The target is Protein yippee-like from Dinophyceae.

Target sequence: MGRFFQRFYNDDEPVYCCAACGAHVAQYKDLLSTNFRGRTGNALLFNQVINVTAGPLEDSVMTTGLHTIRCLFCVVCEERVGWKYEVAFEEDQKYKEGRFILEEELLSSTVQGMN

Starting nanobody, numbered sequentially along the chain: QVQLVESGGGLVQAGGSLRLSCAASGNLRNIIETGWYRQTPGSQRELVATIFNFKIPGAGNTNYVDSVKGRFTISGDNAKNTVYLQMSSLKPEDTAVYYCNLLQITDRDGSATRYWGQGTQVTVSS

Modelled complex:
């Protein structure tokens, strides 16, 4: 791969990290919901993420209808960490567009779970 | 069923301040975002400010349209299920009906419902 650029969140804020390598991928203040599922179990919806690259567009048929997504990979270790919603075809799902899923099992964190 | 009730609108001179409140009631669950939109006659509603998921402790990301940055502040009070818009340095162009908005996830599958208040009039005189 070419050169990559790793960003860091402030030390005094709760963060989520890639479980494989510890790179910061999201901060707690950007967490929108803990009520999602991914391939590995529970998943978290975020308004913003960092230190990821997006793969090619994929169509995904979810229980909530058709979506177009991109898988997300850590820029440091290249492990898959979640996906980005590009298009949600059902109206009640469109709030997801441009937002990010990170799978909880693929993260480490200092933040207590919320529910 | 979620209901939103706005209050705090009124007539104010340019340069003045108002604080809008939006009290949410009903079956409040996984709130994604709340916010304020405004509308003048003959125009579409325009985003003013949003706050993401103020009910998760420590979470809260705010967003503002450029024309109100530095003058308006959105905040939430979890104990009262209420979101506020503090408006300062008001200008005649801020005159509009202001609508509260709430988006929440209602089912485990990620389905969401968006709710709107009835609106509160803000009038800024020169």

All structures and binding outcomes here are computed predictions, not experimental measurements.

## Mutant 1: three CDR3 positions

Under I105L+T106I+S111D, the predicted affinity of the binder moves sharply upward. I105 lies against target F36 and Y95, whereas L105, branching farther from the backbone, lies against N35 and F36. D111 keeps the serine's hydrogen bond to target Q93, and position 106 has no lasting contact in either form.

The unchanged binder R108 now packs against target N35 and F36 and forms a backbone-to-backbone hydrogen bond with R37. A better-seated CDR3 loop may explain the gain, though no single swap can be credited. This mutant becomes the baseline, the design against which new mutants are compared.

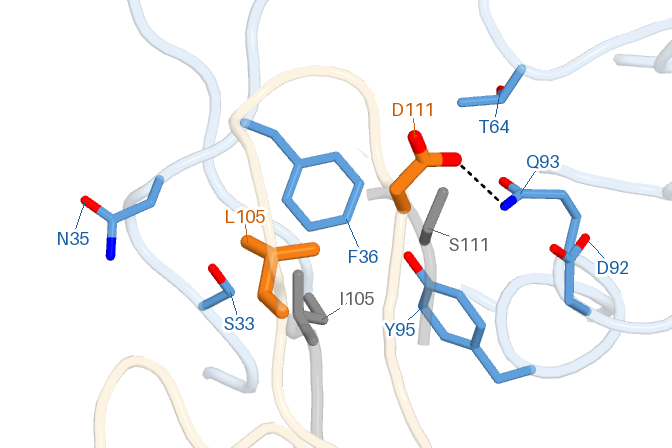
I105L and S111D near target N35, F36, Q93 and Y95, with old side chains in gray, new ones in orange and target residues in blue. These views use one predicted model apiece and draw its polar contacts as dashes; the text goes by what most predictions agree on, which may be fewer bonds.

## Mutant 2: positions 109 and 112

The D109Y+A112F form of the binder is predicted to grip the target far less tightly. In the baseline, CDR3 residue D109 makes a salt bridge with target R37 and a backbone hydrogen bond to T64, while A112 rests on target Y95. The mutant cannot be placed reliably on the target. Losing the charge pair or crowding the loop with two rings could be responsible. The baseline stays.

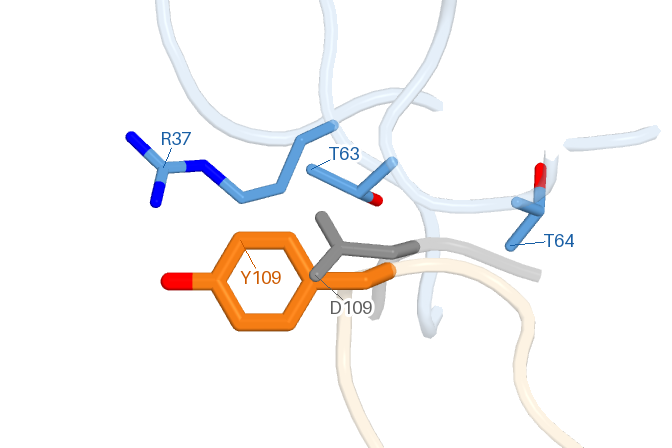
D109Y beside target R37, T63 and T64.

## Mutant 3: positions 108 and 111

For R108Y+D111G, the computed verdict is a large loss. Binder R108 runs along target N35, F36 and R37 and hydrogen-bonds to N42, while D111 bonds to target Q93. A rigid tyrosine is a poor copy of a long, flexible arginine, and glycine has no side chain to offer Q93. With no dependable model of this complex, these explanations remain tentative. Neither swap is kept.

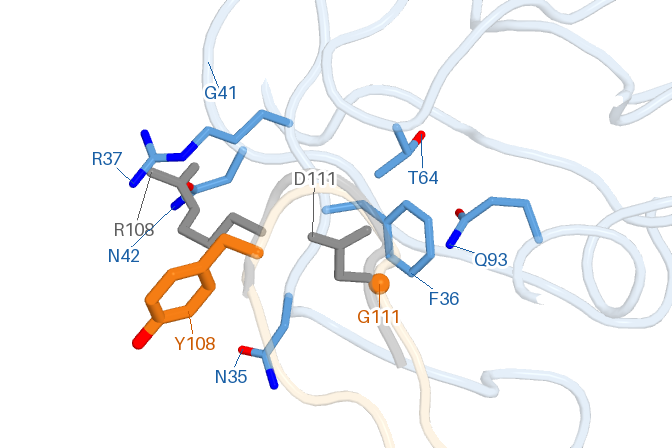
R108Y and D111G with target N35, F36, R37, N42 and Q93.

## Mutant 4: positions 56 and 108

I56R+R108D is expected to weaken the complex greatly. In CDR2, R56 packs against target Y28 as the isoleucine does. In CDR3, an aspartate might seem attractive, since binder R108 sits near the equally positive target R37. Yet the short D108 retains only its packing and backbone bond with R37, giving up N35, F36 and N42. The salt bridge from binder D109 to R37 also disappears. Reach appears to matter more here than relief of charge repulsion, although the swap at 56 may contribute. The baseline is unchanged.

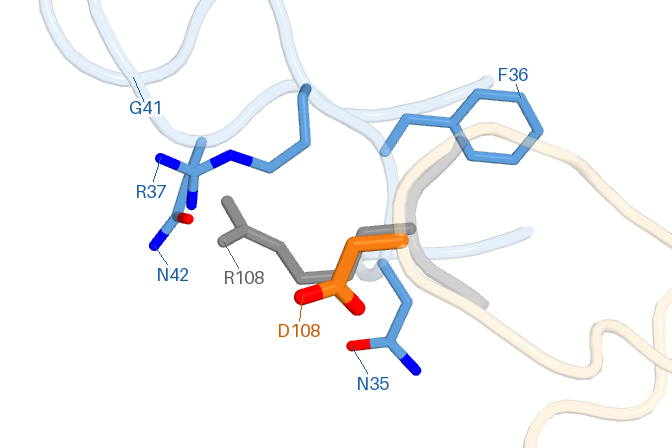
R108D next to target N35, F36, R37 and N42.

## Mutant 5: position 108

Under R108H, predicted affinity falls steeply. Histidine preserves the packing on target N35 and R37 and the backbone bond to R37, but loses the contact with F36 and the hydrogen bond to N42. This single swap isolates the value of the binder's arginine, which probably needs both its long stem and its hydrogen-bonding tip to span the target loop. R108 stays.

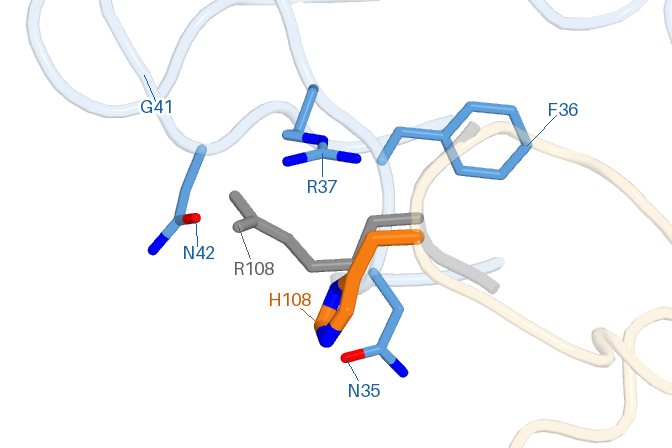
R108H alongside target N35, F36, R37 and N42.

## Mutant 6: positions 52, 103 and 111

The F52I+L103I+D111H form holds the target less tightly in the prediction. In CDR2, I52 touches the same target residues as the phenylalanine: D30, L32 and N47. In CDR3, I103 still meets target Y95, and H111 keeps the bond to Q93 while adding one to D92 and packing on T64.

Elsewhere, binder L105 trades target N35 for Y95. Binder R108 gains a hydrogen bond to N35 but loses its F36 packing and its backbone bond to R37. The new contacts seem not to repay this disturbance of CDR3, and the mutant is set aside.

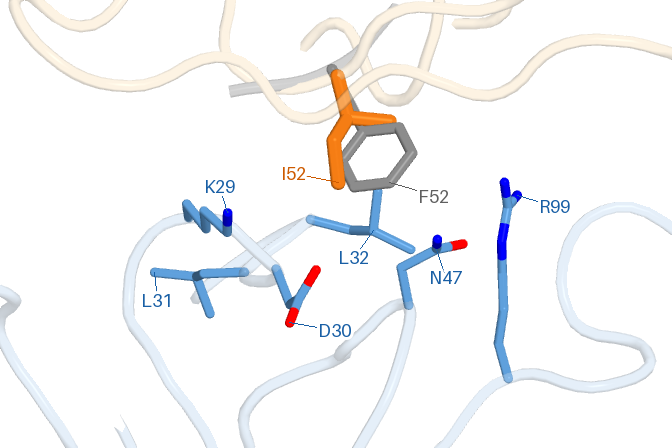
F52I among target D30, L31, L32 and N47.

## Mutant 7: positions 32 and 103

The predicted verdict on I32M+L103I is a heavy loss. Binder I32, in CDR1, packs against target L32 and Y95, and binder L103 also leans on Y95. Both swaps keep a hydrophobic side chain, yet no convincing bound arrangement emerges. The patch may be sensitive to shape, since methionine is unbranched and isoleucine branches closer to the backbone than leucine. The baseline stands.

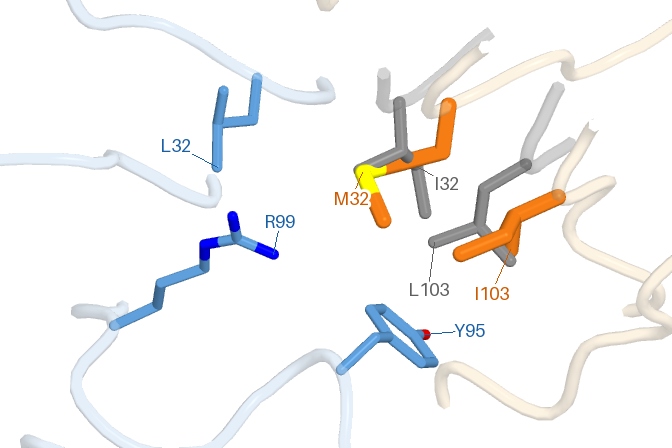
I32M and L103I near target L32, Y95 and R99.

## Mutant 8: position 109

D109K is expected to leave the complex much weaker. The binder's aspartate pairs with target R37 and bonds through its backbone to T64. Lysine does neither and only grazes target N35, T63 and T64. Other packing goes too: binder I32 leaves target Y95, L105 leaves N35, and R108 leaves F36. Reversing the charge beside R37 plausibly unsettles the whole loop. D109 is retained.

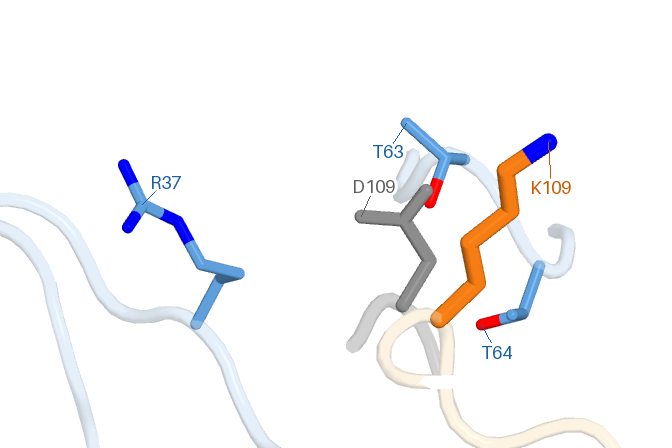
D109K with target R37, T63 and T64.

## Mutant 9: positions 32, 33 and 110

With I32F+E33S+G110E, computed affinity drops a long way. In CDR1, a bulky ring replaces the isoleucine lying on target L32 and Y95, and serine removes the charge that pairs with target R99. In CDR3, a charged side chain is added to the glycine whose backbone bonds to target Y95. The mutant's position on the target is uncertain, and any of these swaps could be the cause. None goes forward.

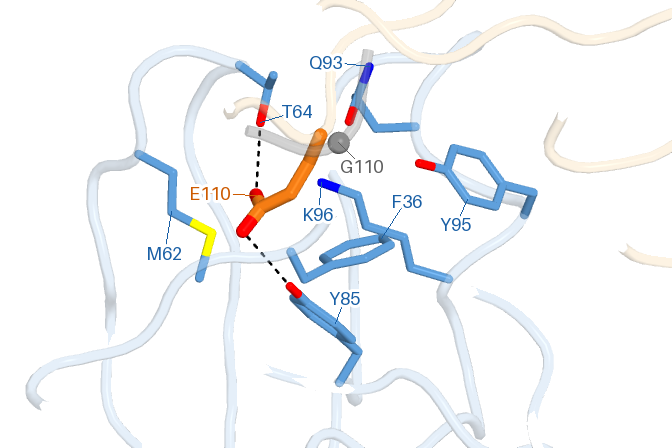
G110E amid target F36, T64, Y95 and K96.

## Mutant 10: positions 53, 111 and 114

The N53Y+D111H+R114F form has a much looser predicted grip. Binder N53, in CDR2, hydrogen-bonds to the backbone of target Y28, while Y53 finds no stable partner. H111 packs on target T64 but here lacks the bond to Q93. In CDR3, R114 only brushes target Y95, and F114 makes no sustained contact. The loss of two polar links is a reasonable explanation, and the baseline remains.

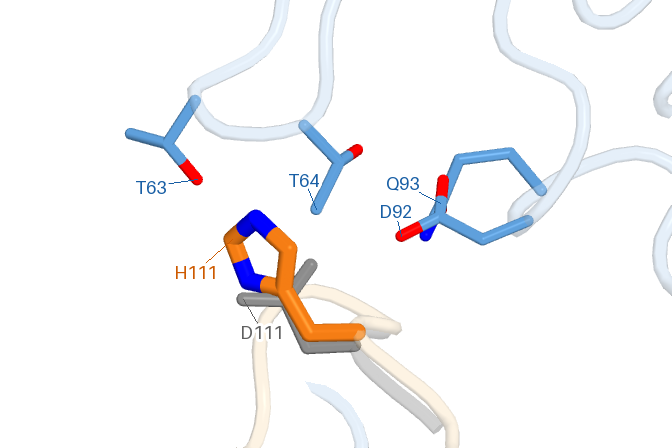
D111H near target T63, T64, D92 and Q93.

## Mutant 11: position 34

For T34I, the computed verdict is a gain. Neither threonine nor isoleucine at this CDR1 position maintains contact with the target, but binder F52 now also packs against target L31. The effect is presumably indirect. Isoleucine keeps threonine's branched shape while replacing its hydroxyl with hydrocarbon, which may improve packing within the nanobody and adjust the neighboring loops. T34I joins the baseline.

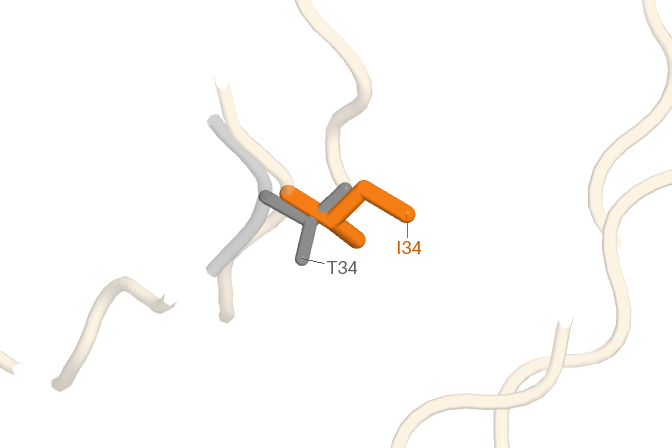
T34I in the binder, with no target residue close enough to be drawn.

## Mutant 12: position 53

N53Y alone is expected to weaken the complex severely. The asparagine's hydrogen bond to the backbone of target Y28 is lost, the tyrosine makes no lasting contact, and the binder shifts. Binder F52 leaves target D30 and L31 for R99, binder F54 settles against target L32 and Y95, and the salt bridge between binder E33 and target R99 breaks. The small amide seems to help fix the binder's orientation. This swap could also account for much of the loss in mutant 10. N53 stays.

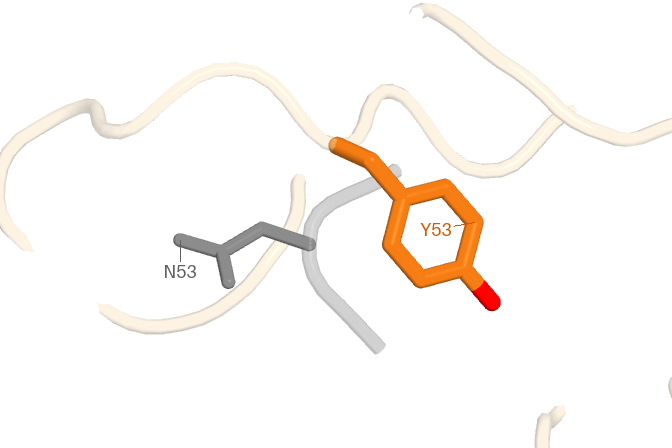
N53Y, with the old binder laid onto the new pose and no target residue near enough to be drawn.

## Mutant 13: positions 53 and 110

Under N53V+G110N, predicted affinity moves far downward. Valine's side chain cannot reproduce the hydrogen bond from binder N53 to target Y28. Asparagine adds bulk at binder G110, where the backbone bonds to target Y95. No trustworthy complex is obtained, so the new contacts are unknown and the two effects cannot be separated. The baseline is kept.

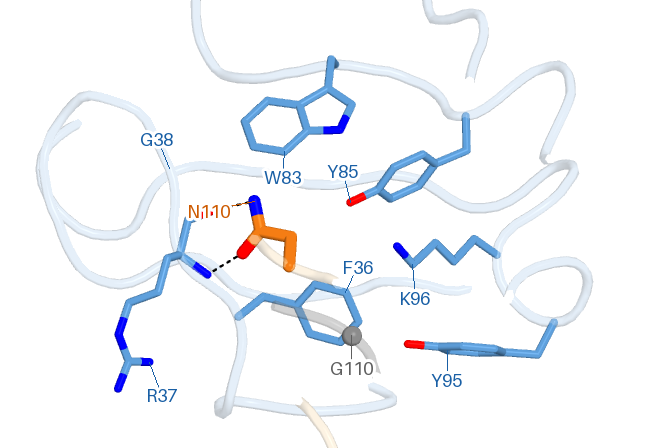
G110N near target F36, R37, Y95 and K96.

## Mutant 14: positions 108 and 110

The R108E+G110L form is modelled as gripping far less tightly. Binder R108, which in this baseline also bonds to the backbone of target F36, gives way to a glutamate with no persistent contact. L110 keeps the backbone bond to target Y95, adds one to Q93, and packs against N35, F36 and T64.

Meanwhile, binder L105 moves from target N35 to Y95, binder N30 loses its bond to N35, and F52 leaves target L31. The leucine's contacts apparently cannot replace the arginine's network. Again, an acid at 108 finds no salt bridge with target R37. Both swaps are dropped.

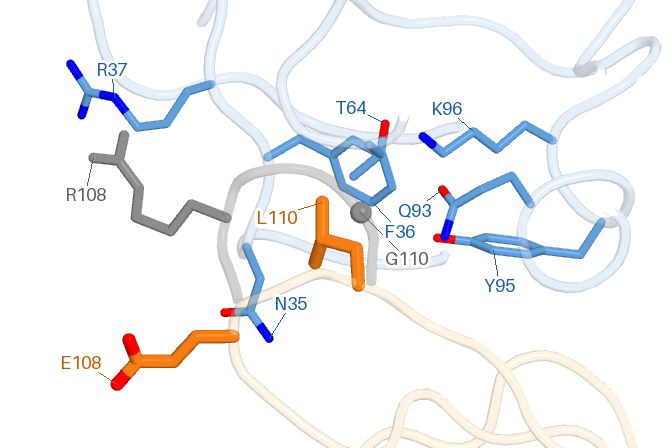
G110L and R108E with target N35, F36, R37, T64 and Y95.

## Mutant 15: position 109

The computed verdict on D109A is a large loss. In the current baseline, D109 forms the salt bridge to target R37, a hydrogen bond to T63, and backbone bonds to T64 and K96. Alanine has only slight contact with T63, T64 and K96. Because it brings neither bulk nor positive charge, this swap suggests that the missing carboxylate is itself costly, which also fits the lysine and tyrosine mutants. D109 remains.

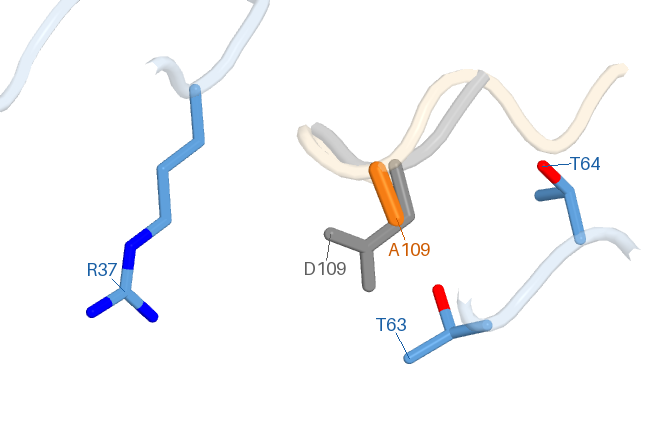
D109A beside target R37, T63 and T64.

## Mutant 16: positions 108 and 112

R108Y+A112Y is expected to weaken the complex markedly. One ring replaces the binder arginine that spans target N35, F36, R37 and N42, and the other replaces the alanine tucked against target Y95. The mutant has no reliable placement. Both mutants with an aromatic residue at 112 also alter an important neighbor, so crowding at 112 is plausible but unproven. The baseline holds.

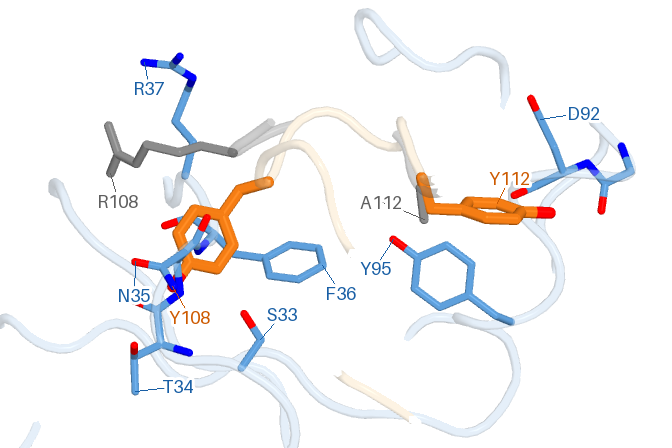
R108Y and A112Y, with the mutant laid onto the earlier design's pose, near target N35, F36, R37, D92 and Y95.

## Mutant 17: position 110

Under G110Q, the binder's predicted affinity declines sharply. Glutamine preserves the backbone bond to target Y95, packs against F36, T64 and K96, and hydrogen-bonds to K96. However, binder L105 exchanges target F36 for Y95, binder N30 loses target N35, and F52 loses target L31. A side chain at 110 seems to compete with L105 for space and disturb more distant contacts. Glycine's small size or backbone freedom would explain why every mutant replacing it fares poorly. G110 is kept.

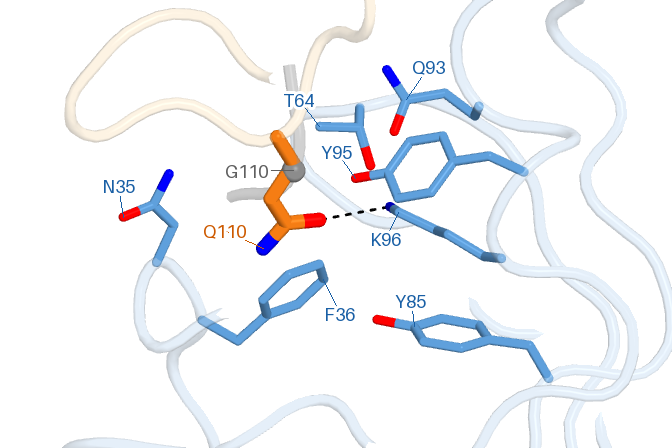
G110Q among target F36, T64, Y95 and K96.

## Mutant 18: positions 56 and 59

The I56T+A59G form is predicted to grip the target more tightly. In CDR2, the smaller, more polar T56 still packs against target Y28, while neither alanine nor glycine at 59 has a regular partner. Binder N61, in the framework, gains a hydrogen bond to the backbone of target K29. A smaller, more flexible loop may let N61 settle into place, though the two swaps are not separated. Both enter the baseline.

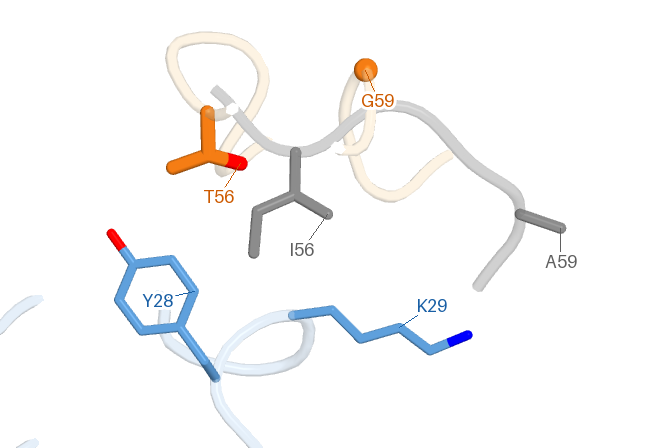
I56T and A59G near target Y28 and K29.

## The final design

Mutant 18 is the best design overall. It carries T34I+I56T+A59G+I105L+T106I+S111D and is predicted to bind far better than the starting nanobody, with a confidently modelled interface.

Final sequence: QVQLVESGGGLVQAGGSLRLSCAASGNLRNIIEIGWYRQTPGSQRELVATIFNFKTPGGGNTNYVDSVKGRFTISGDNAKNTVYLQMSSLKPEDTAVYYCNLLQLIDRDGDATRYWGQGTQVTVSS

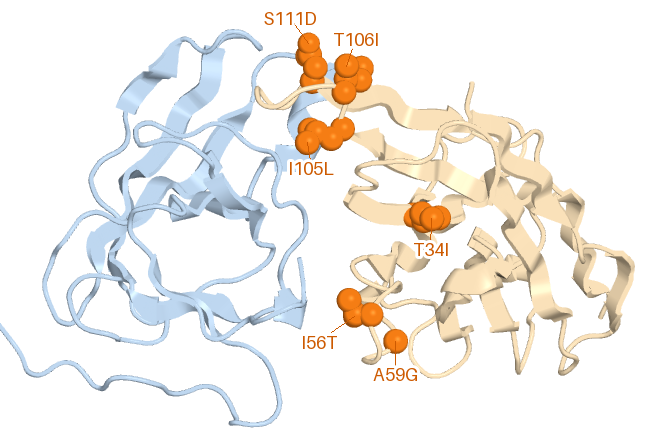
The whole final complex, with the target in pale blue, the binder in pale orange and side chains that differ from the start as orange spheres.

## What the target asks of a binder

The predictions favor a CDR3 that fits closely along the target loop from N35 to R37. Binder position 108 needs the reach and hydrogen bonding of arginine, despite the nearby positive charge. Position 109 needs an acid, here aspartate, to pair with target R37 and bond to T63. Position 110 is best left as glycine. In CDR2, N53 supplies a compact link to the backbone of target Y28. Single swaps support each of these preferences.

Other features rest on contacts and combined swaps. Binder I32, L103 and A112 surround target Y95 with aliphatic side chains, L105 covers target N35 and F36, and F52 lies over target D30, L31, L32 and N47. Polar links run from binder E33 to target R99, binder N30 to N35, D111 to Q93, and N61 to K29 and D30.

The predictions argue against shortening R108, removing or reversing the charge at 109, filling the space at 110, or putting a bulky ring at 53. Extra contacts at one position are a poor trade when they displace established ones. The favored changes are modest, and some, such as T34I, lie outside the contact surface and appear to help existing residues sit better.